Q: An aromatic phenylalanine ring on a strand of the target sits among side chains from all three helices of a 76-residue minibinder. The target is an exopolyphosphatase-like protein from the Bacteroidota/Chlorobiota group.

Target sequence: MTDTGSFKFDRTDKETHLITAELLEHGLEPYGIYSEVYNKATIGKLHLLGRFLENIELFNDDKTAYSVMLQKDFEETGTDEYAIEGFSTHLMSLSTVVLAIVFTETKRGVKLSFRSKGSIKSNQLAAEFGGGGHQNAAGSFIFGGNIKTVINEVKKASEKYIK

Starting binder: MKEEIKSKIKRFEKLMDDKTKEFNKKYFGELSIDVDPEKYKELKKSEEGFDAFMEMNRELSRPNNLVTSLQQMLKQ

Predicted structure:
């Protein structure tokens, strides 16, 4: 996962892991891990992530998580809808969650991102809204959708995919 | 490289806007991307309207995903 500036690209993955483990044992965080994360993020993207995390909601006995990004969230953090790449990983990190949904408000409608674990067919759920993808990673775009209405409709439709 | 990516983004965004304008013209007589949201709500109540929105969802999903990917390439 981690690419660090202190590691040579031609080093083996095993050597990299051993050096990283030794640094952690002495209470040092690996420079490369921190550098890679922080060198890729702007302050606005971090503020946007904060809003994303605050907006997390759970339902279906905590098996389904979602979060919502509104146009004002992008405006107020100086970001755009494309800054949310990877945010769904935070939903999937919750131990009870097997289906994660990210709703993104856009000028043309609402963008849906589905991620799931195991046999949960997020691509079939996406297809109910005109989209598609892979079983565990799918998406849809709901033209002209109102964010609150879309959230309610998608939550209801998702229930039959959770057993 | 970046200039080509930006050009593709603009073409896909124009495609999506054009499809939106044609939809709004067909059903509401408005050649615009901005219409009263209640018009969409009323149209969706009919079987024909629901099918029309589902077709728009299918038509816009791919170019929207492509624009998303291209924009993320520019910001990396």
């Amino acid at each position: 996962m981690t690419d660090t500036g202190s590691f040579k690209f031609d080093r083996t993955d095993k050597e990299t892991h051993l050096i990283t483990a030794e640094l952690l044992e002495h209470g040092l965080e690996p420079y490369g891990i921190y550098s890679e994360v922080y060198n890729k993020a702007t302050i606005g993207k971090l503020h946007l992530l904060g809003r994303f995390l605050e907006n997390i909601e759970l339902f279906n006995d905590d098996k389904t998580a979602y979060s919502v990004m509104l146009q004002k969230d992008f405006e107020e953090t100086g970001t755009d809808e494309y800054a949310i790449e990877g945010f769904s990983t935070h939903l999937m990190s919750l131990s009870t969650v097997v289906l994660a949904i990210v709703f993104t408000e856009t000028k043309r409608g609402v963008k849906l991102s589905f991620r799931s674990k195991g046999s949960i067919k997020s691509n079939q759920l996406a297809a109910e809204f005109g989209g598609g993808g892979h079983q565990n990673a799918a998406g849809s775009f709901i033209f002209g959708g109102n964010i609150k209405t879309v959230i309610n409709e998608v939550k209801k439709a998702s229930e039959k995919y959770i057993k | 490289m970046k200039e080509e990516i930006k050009s593709k983004i603009k073409r896909f965004e124009k495609l999506m806007d054009d499809k939106t304008k044609e939809f709004n013209k067909k059903y509401f007589g408005e050649l615009s991307i901005d219409v009263d949201p209640e018009k969409y709500k009323e149209l969706k109540k009919s079987e024909e309207g629901f099918d029309a929105f589902m077709e728009m969802n299918r038509e816009l999903s791919r170019p929207n995903n492509l624009v998303t990917s291209l924009q993320q390439m520019l910001k990396q």

How do the two meet?

A: The structures and binding effects here all come from computation, and none is measured. The ring is the target's Phe143. The binder's third helix runs past it and target Phe141 toward target Tyr82, while the first helix reaches target Arg108. Substitutions always refer to the binder, and each mutant is compared with the working design, the best so far.

Q: Is N64G tolerated without loss of affinity?

A: No, predicted affinity falls sharply. Binder Asn64, in the third helix, rests against target Phe141, and with glycine no reliable complex emerges. Glycine leaves no side chain to meet the ring and makes a helix more flexible, either of which could matter.

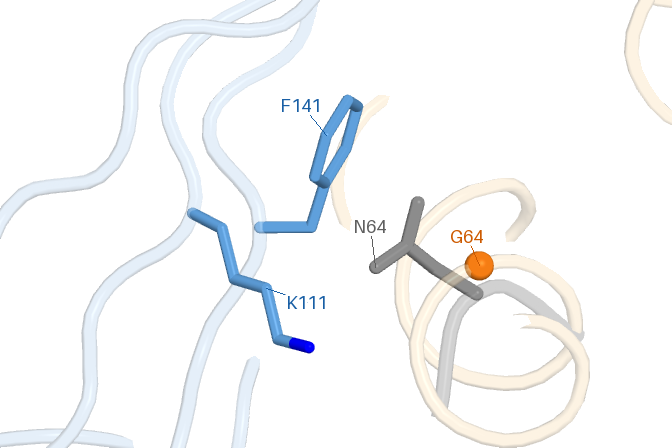
N64G laid onto the earlier pose near target Lys111 and Phe141, with the old side chain gray, the new residue orange and target residues blue. In every panel, a dashed line is a polar contact in that particular model; the description keeps to bonds found in a majority of the models.

Q: What happens to binding in the M16F mutant?

A: It likely goes far down. Met16, in the binder's first helix, lies against target Arg108, and the mutant has no dependable placement. A flexible methionine may fit beside the arginine where a broad, rigid ring cannot.

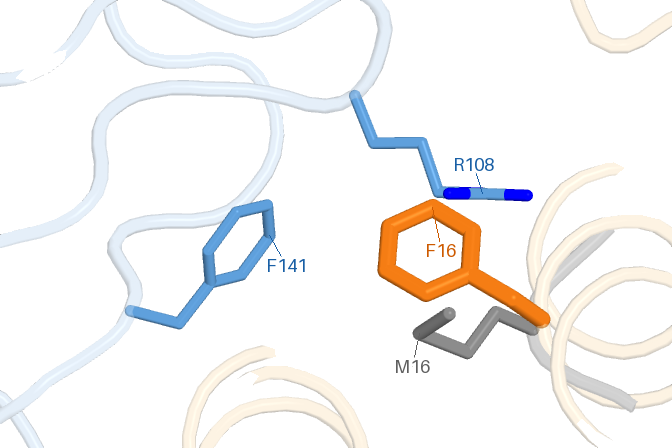
M16F overlaid on the earlier pose, with target Arg108 and Phe141.

Q: Determine whether binding rises after N57D with Q72E.

A: No, it is predicted to fall steeply. In the third helix, binder Asn57 hydrogen-bonds to the backbone of target Phe129 and Phe143, and binder Gln72 touches target Glu85. The mutant finds no convincing pose. Aspartate lacks the amide's hydrogen-bond donor, and glutamate would put one acid beside another, but their effects cannot be separated here.

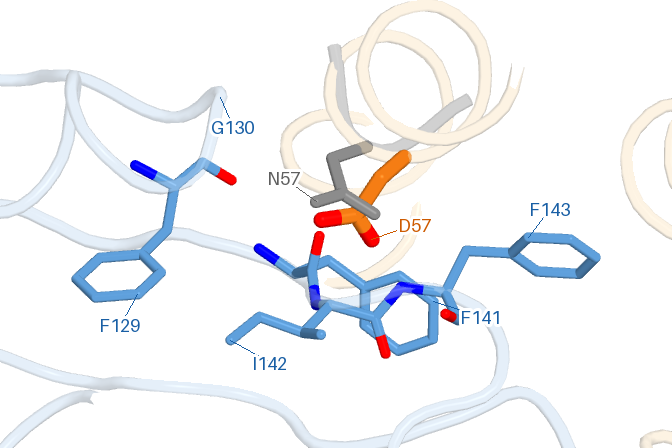
N57D on the earlier pose, among target Phe129, Gly130, Phe141, Ile142 and Phe143.

Q: Does Q71E leave binding unchanged?

A: No, modelled binding goes down a long way. Binder Gln71, late in the third helix, leans on target Tyr82, and the mutant cannot be placed with confidence. The shape hardly changes, so the likely problem is negative charge near an acidic stretch of the target that includes Glu81 and Glu85.

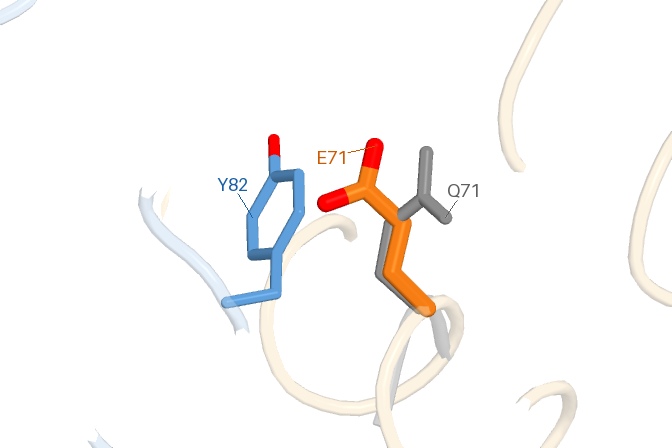
Q71E superimposed on the earlier pose beside target Tyr82.

Q: Claim: the mutant with M56Y and T68F is a better binder than the working design. Agree or disagree?

A: Disagree; it is expected to bind far worse. Along the binder's third helix, Met56 contacts target Phe143, while Thr68 touches target Tyr82 and hydrogen-bonds to target Lys111. The pair gives no trustworthy complex. Both substitutions add bulk, and phenylalanine also removes the threonine hydroxyl, so either could be responsible.

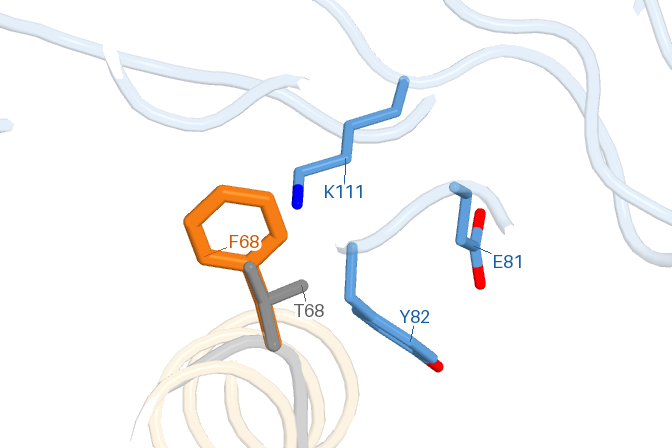
T68F on the earlier pose, with target Glu81, Tyr82 and Lys111.

Q: How does D17K change affinity for the target?

A: It probably lowers it greatly. Asp17, in the binder's first helix, forms a salt bridge with target Arg108, and with lysine the binding pose becomes uncertain. Reversing the charge plausibly turns attraction into repulsion at a loop that also carries target Lys107.

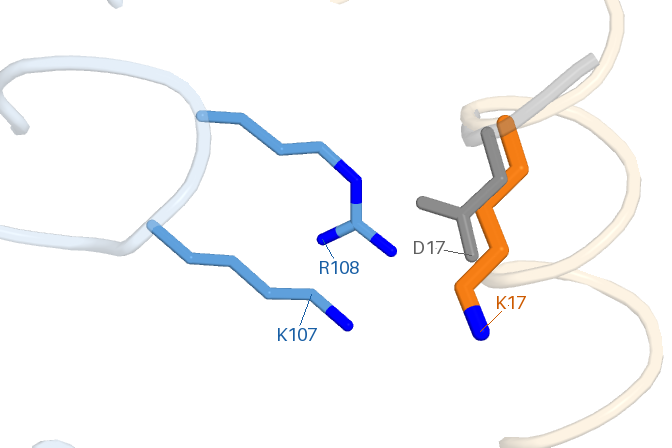
D17K laid onto the earlier pose by target Lys107 and Arg108.

Q: Is F50K tolerated without loss of affinity?

A: Yes, and predicted affinity even improves greatly. Neither phenylalanine nor lysine at this third-helix position makes steady contact with the target, although the pose shifts. The contacts do not explain the gain. F50K joins the working design.

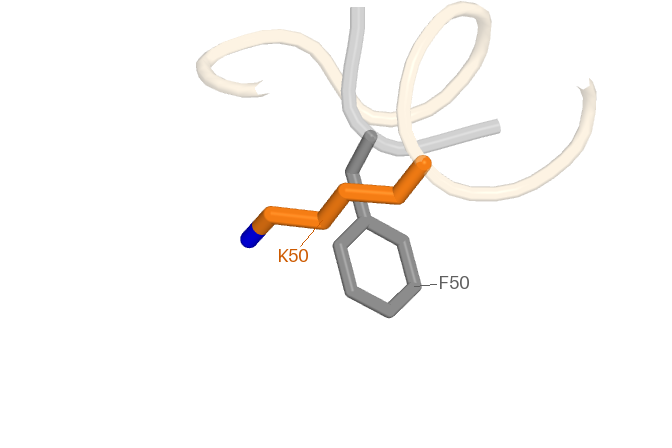
F50K, with no target residue close enough to be drawn.

Q: What happens to binding in the L60A mutant?

A: It likely drops a great deal. Leu60, in the binder's third helix, spans target Phe141 and Phe143, whereas alanine reaches only Phe141. The pose moves and binder Leu66 picks up a contact with the target's Thr20, which apparently does not make up for the lost hydrophobic bridge between the rings.

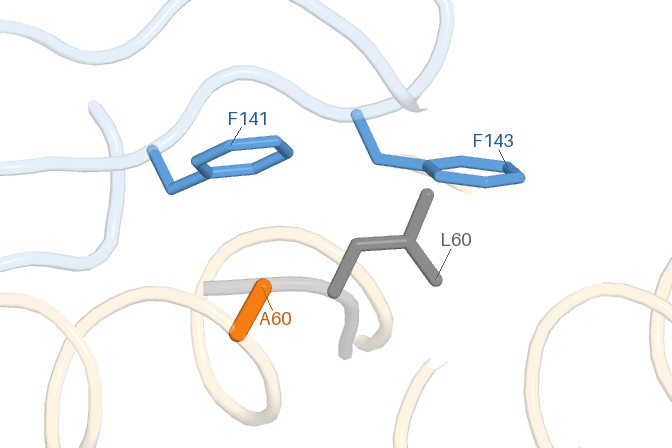
L60A beside target Phe141 and Phe143.

Q: Determine whether binding rises after K44L with N64S.

A: No, the prediction is a large fall. Lys44, in the binder's second helix, just grazes target Phe143, Gly144 and Gly145, and binder Asn64 lies against target Phe141. No credible complex results. One substitution makes an edge position hydrophobic and the other shortens a polar side chain; this mutant alone cannot assign the blame.

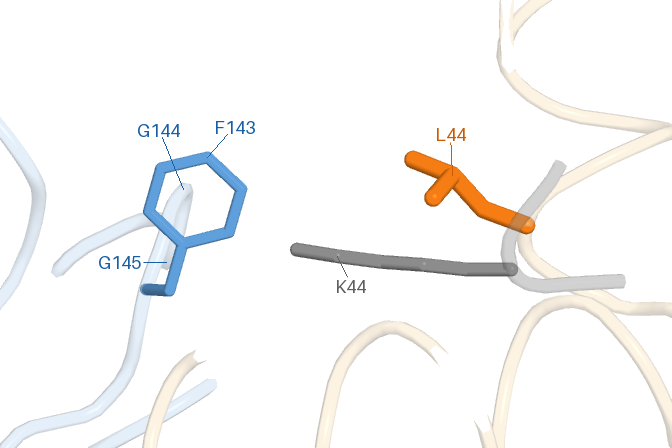
K44L overlaid on the earlier pose near target Phe143, Gly144 and Gly145.

Q: Does K44D leave binding unchanged?

A: Yes, it is about unchanged in the model. Aspartate gives up the lysine's faint contacts, and the binder shifts. Its Asn65 gains a hydrogen bond to the backbone of target Gly139, while its Glu13 loses a salt bridge to target Arg108, its Met54 leaves target Phe129 and its Asn57 leaves target Phe141. Gains and losses may roughly cancel, and a positive charge at 44 seems dispensable. The working design keeps Lys44.

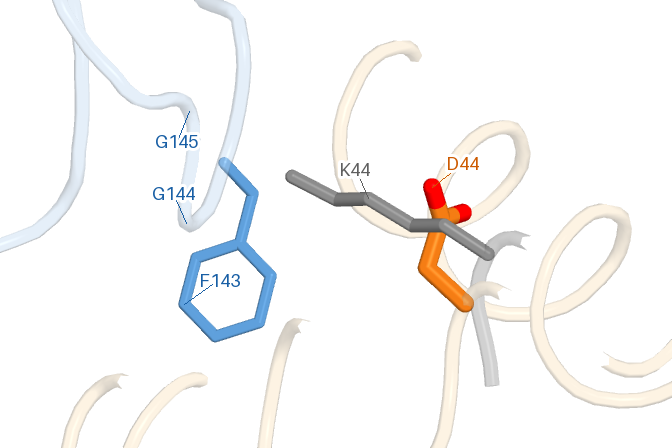
K44D with target Phe143, Gly144 and Gly145.

Q: Claim: the mutant with N57D alone is a better binder than the working design. Agree or disagree?

A: Disagree; its predicted binding is far worse. In the working design, Asn57 touches target Phe141 and Ile142 and hydrogen-bonds to the backbone of target Phe143. Aspartate by itself is enough to leave the pose unreliable. It probably cannot replace the amide as a backbone partner, and partly burying its charge would be costly.

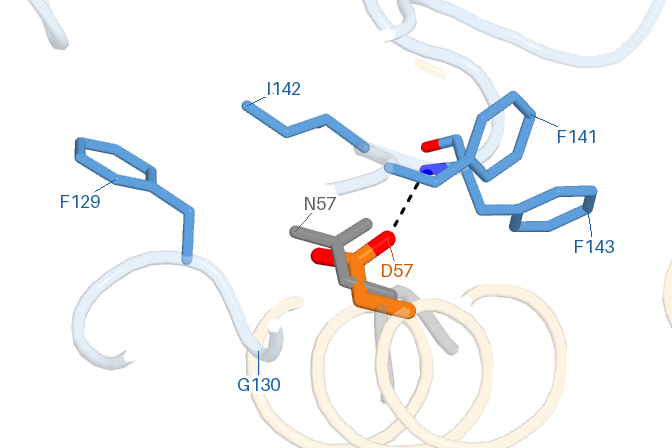
N57D among target Phe129, Gly130, Phe141, Ile142 and Phe143.

Q: How does M54I change affinity for the target?

A: It probably lowers it. Met54, in the binder's third helix, reaches target Phe129, but isoleucine holds no steady contact and the pose shifts. The shorter, branched side chain may simply fall short of the ring. K44D loses that contact without a net cost, however, so this may be only part of the explanation.

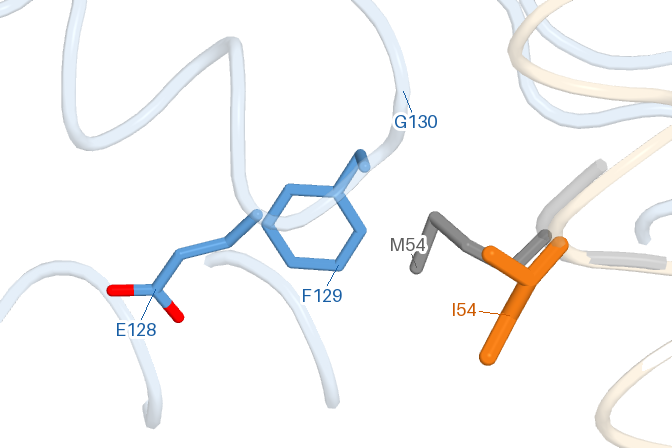
M54I near target Glu128, Phe129 and Gly130.

Q: Is N64Q with Q71E tolerated without loss of affinity?

A: No, computed affinity declines. In a shifted pose, binder Gln64 still touches target Phe141 and binder Glu71 still touches target Tyr82, so the contacts say little about why. The earlier Q71E result makes the added acid a suspect, though the longer side chain at 64 may contribute.

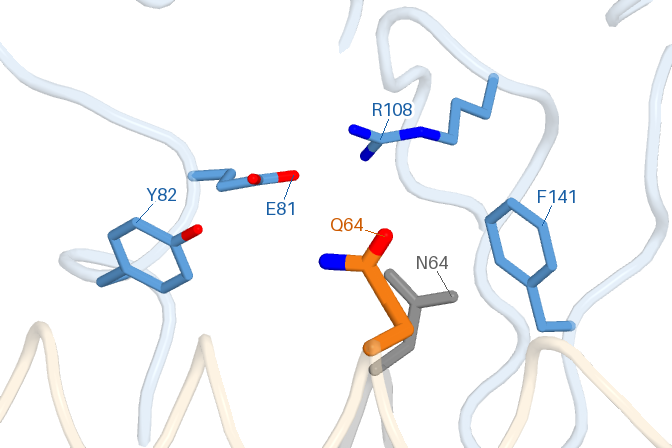
N64Q, with target Glu81, Tyr82, Arg108 and Phe141 drawn.

Q: What happens to binding in the mutant with D17I and F23I?

A: It likely goes down sharply. In the binder's first helix, Asp17 pairs with target Arg108 and Phe23 sits against target Phe143. The mutant has no well-defined pose. Isoleucine can supply neither a salt bridge nor an aromatic face, and which loss matters more is unresolved.

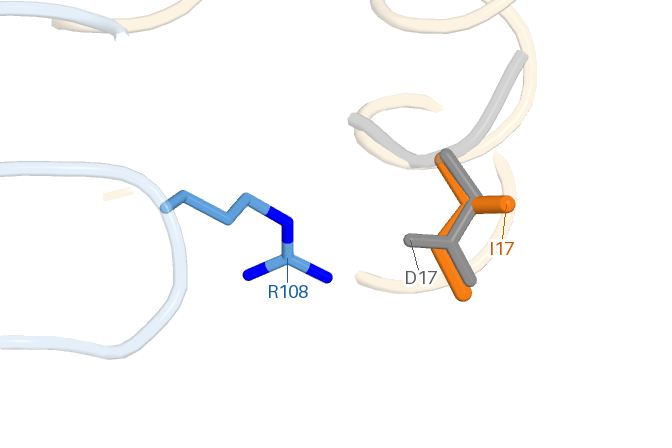
D17I superimposed on the earlier pose beside target Arg108.

Q: Determine whether binding rises after N57G with L60V.

A: No, it falls heavily in the prediction. Binder Gly57 only brushes target Phe141 and Phe143, without the asparagine's hydrogen bond. Binder Val60 keeps target Phe141 and meets Arg108, but loses Phe143.

As the pose shifts, binder Met54 meets target Gly130, binder Ser61 meets Phe141, and binder Asn65 replaces Thr68 as the partner of target Lys111, while binder Gln71 leaves target Tyr82. Together, the smaller residues seem to loosen the hold around Phe143.

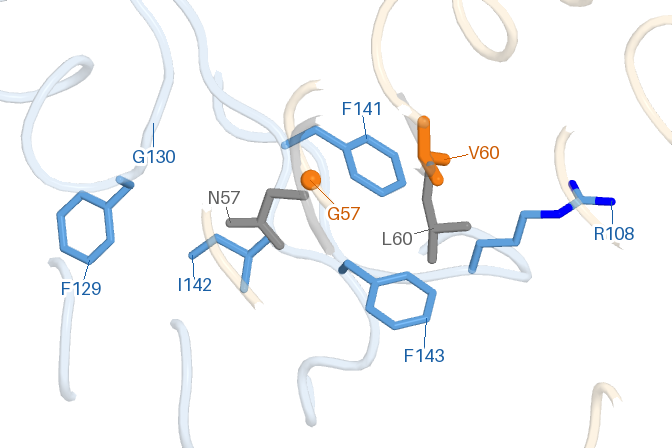
N57G and L60V with target Arg108, Phe129, Gly130, Phe141, Ile142 and Phe143.

Q: Does F23V with R58K leave binding unchanged?

A: No, expected binding goes far down. Binder Phe23 contacts target Phe143, and Arg58, in the binder's third helix, lies over target Gly130. The mutant cannot be positioned reliably. Lysine keeps the charge, so losing the ring looks like the more drastic change, but neither substitution is isolated.

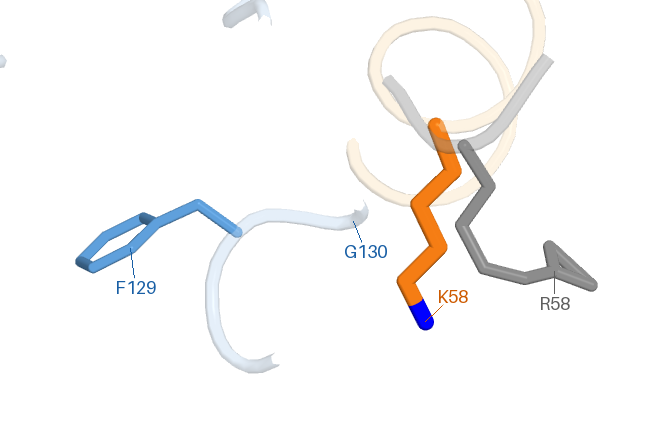
R58K laid onto the earlier pose by target Phe129 and Gly130.

Q: Claim: the mutant with N64S alone is a better binder than the working design. Agree or disagree?

A: Agree, it is predicted to bind better. Binder Ser64 keeps the contact with target Phe141 and adds a hydrogen bond to target Lys111 through its backbone. The pose shifts, and binder Asn65 bonds to the backbone of target Gly139. Binder Glu13 loses its salt bridge to target Arg108, and binder Asn57 its contact with Phe141.

Serine may let the helix settle closer while retaining the side chain that glycine lacks. The earlier loss with K44L and N64S now points to the leucine or to the combination. N64S joins F50K in the working design.

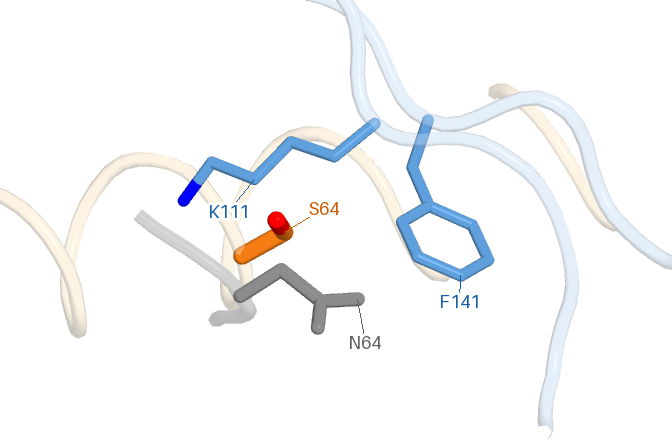
N64S beside target Lys111 and Phe141.

Q: How does E30I with Q71Y change affinity for the target?

A: It probably raises it. Position 30, in a binder loop, has no steady target contact before or after. In a shifted pose, binder Tyr71 keeps the glutamine's contact with target Tyr82 and also reaches target Glu81. A broad, uncharged ring plausibly suits this patch, but E30I could contribute indirectly, so the credit belongs to the pair. Both are carried forward.

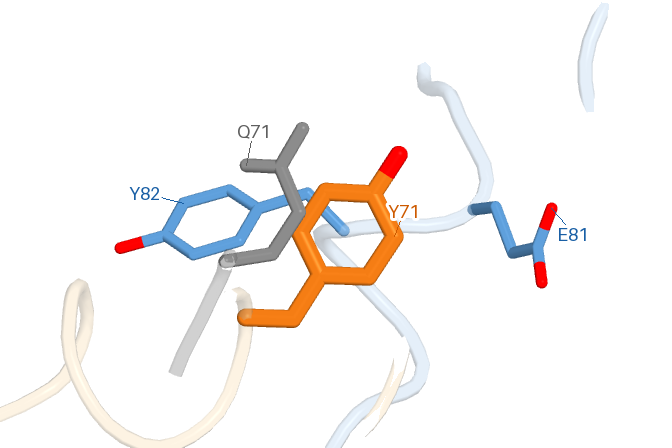
Q71Y with target Glu81 and Tyr82.

Q: Which design is best overall?

A: The one carrying E30I, F50K, N64S and Q71Y. It is predicted to bind far better than the starting binder, with a confidently modelled interface.

Final binder: MKEEIKSKIKRFEKLMDDKTKEFNKKYFGILSIDVDPEKYKELKKSEEGKDAFMEMNRELSRPSNLVTSLYQMLKQ

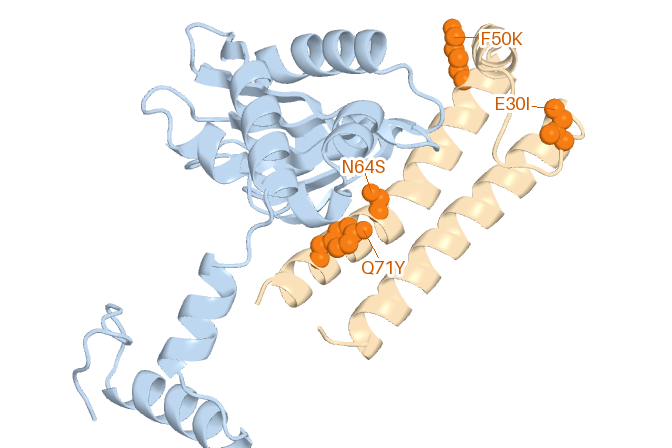
The whole final complex, with the target pale blue, the binder pale orange and the side chains that differ from the start as orange spheres.

Q: What does this target want from a binder?

A: The predictions favor hydrophobic cover for the target's Phe141 and Phe143. Binder Leu60 spans both rings, and binder Thr20, Phe23, Tyr40, Phe53 and Met56 surround Phe143. They also favor neutral polar side chains along the target's backbone: binder Asn57 bonds to Phe143, Ser61 to Gly130 and Phe141, and Asn65 to Gly132 and Gly139.

On one side, target Arg108 is suited by an acid at binder position 17 and a flexible methionine at 16. On the other, binder Ser64 and Thr68 engage target Lys111, and an uncharged residue at 71, here tyrosine, meets target Tyr82. Lysine is favored over phenylalanine at 50, for reasons the contacts do not reveal.

The predictions argue against acids at binder positions 57 and 71, lysine at 17, phenylalanine at 16, isoleucine at 54, glycine at 64, and shortening Leu60.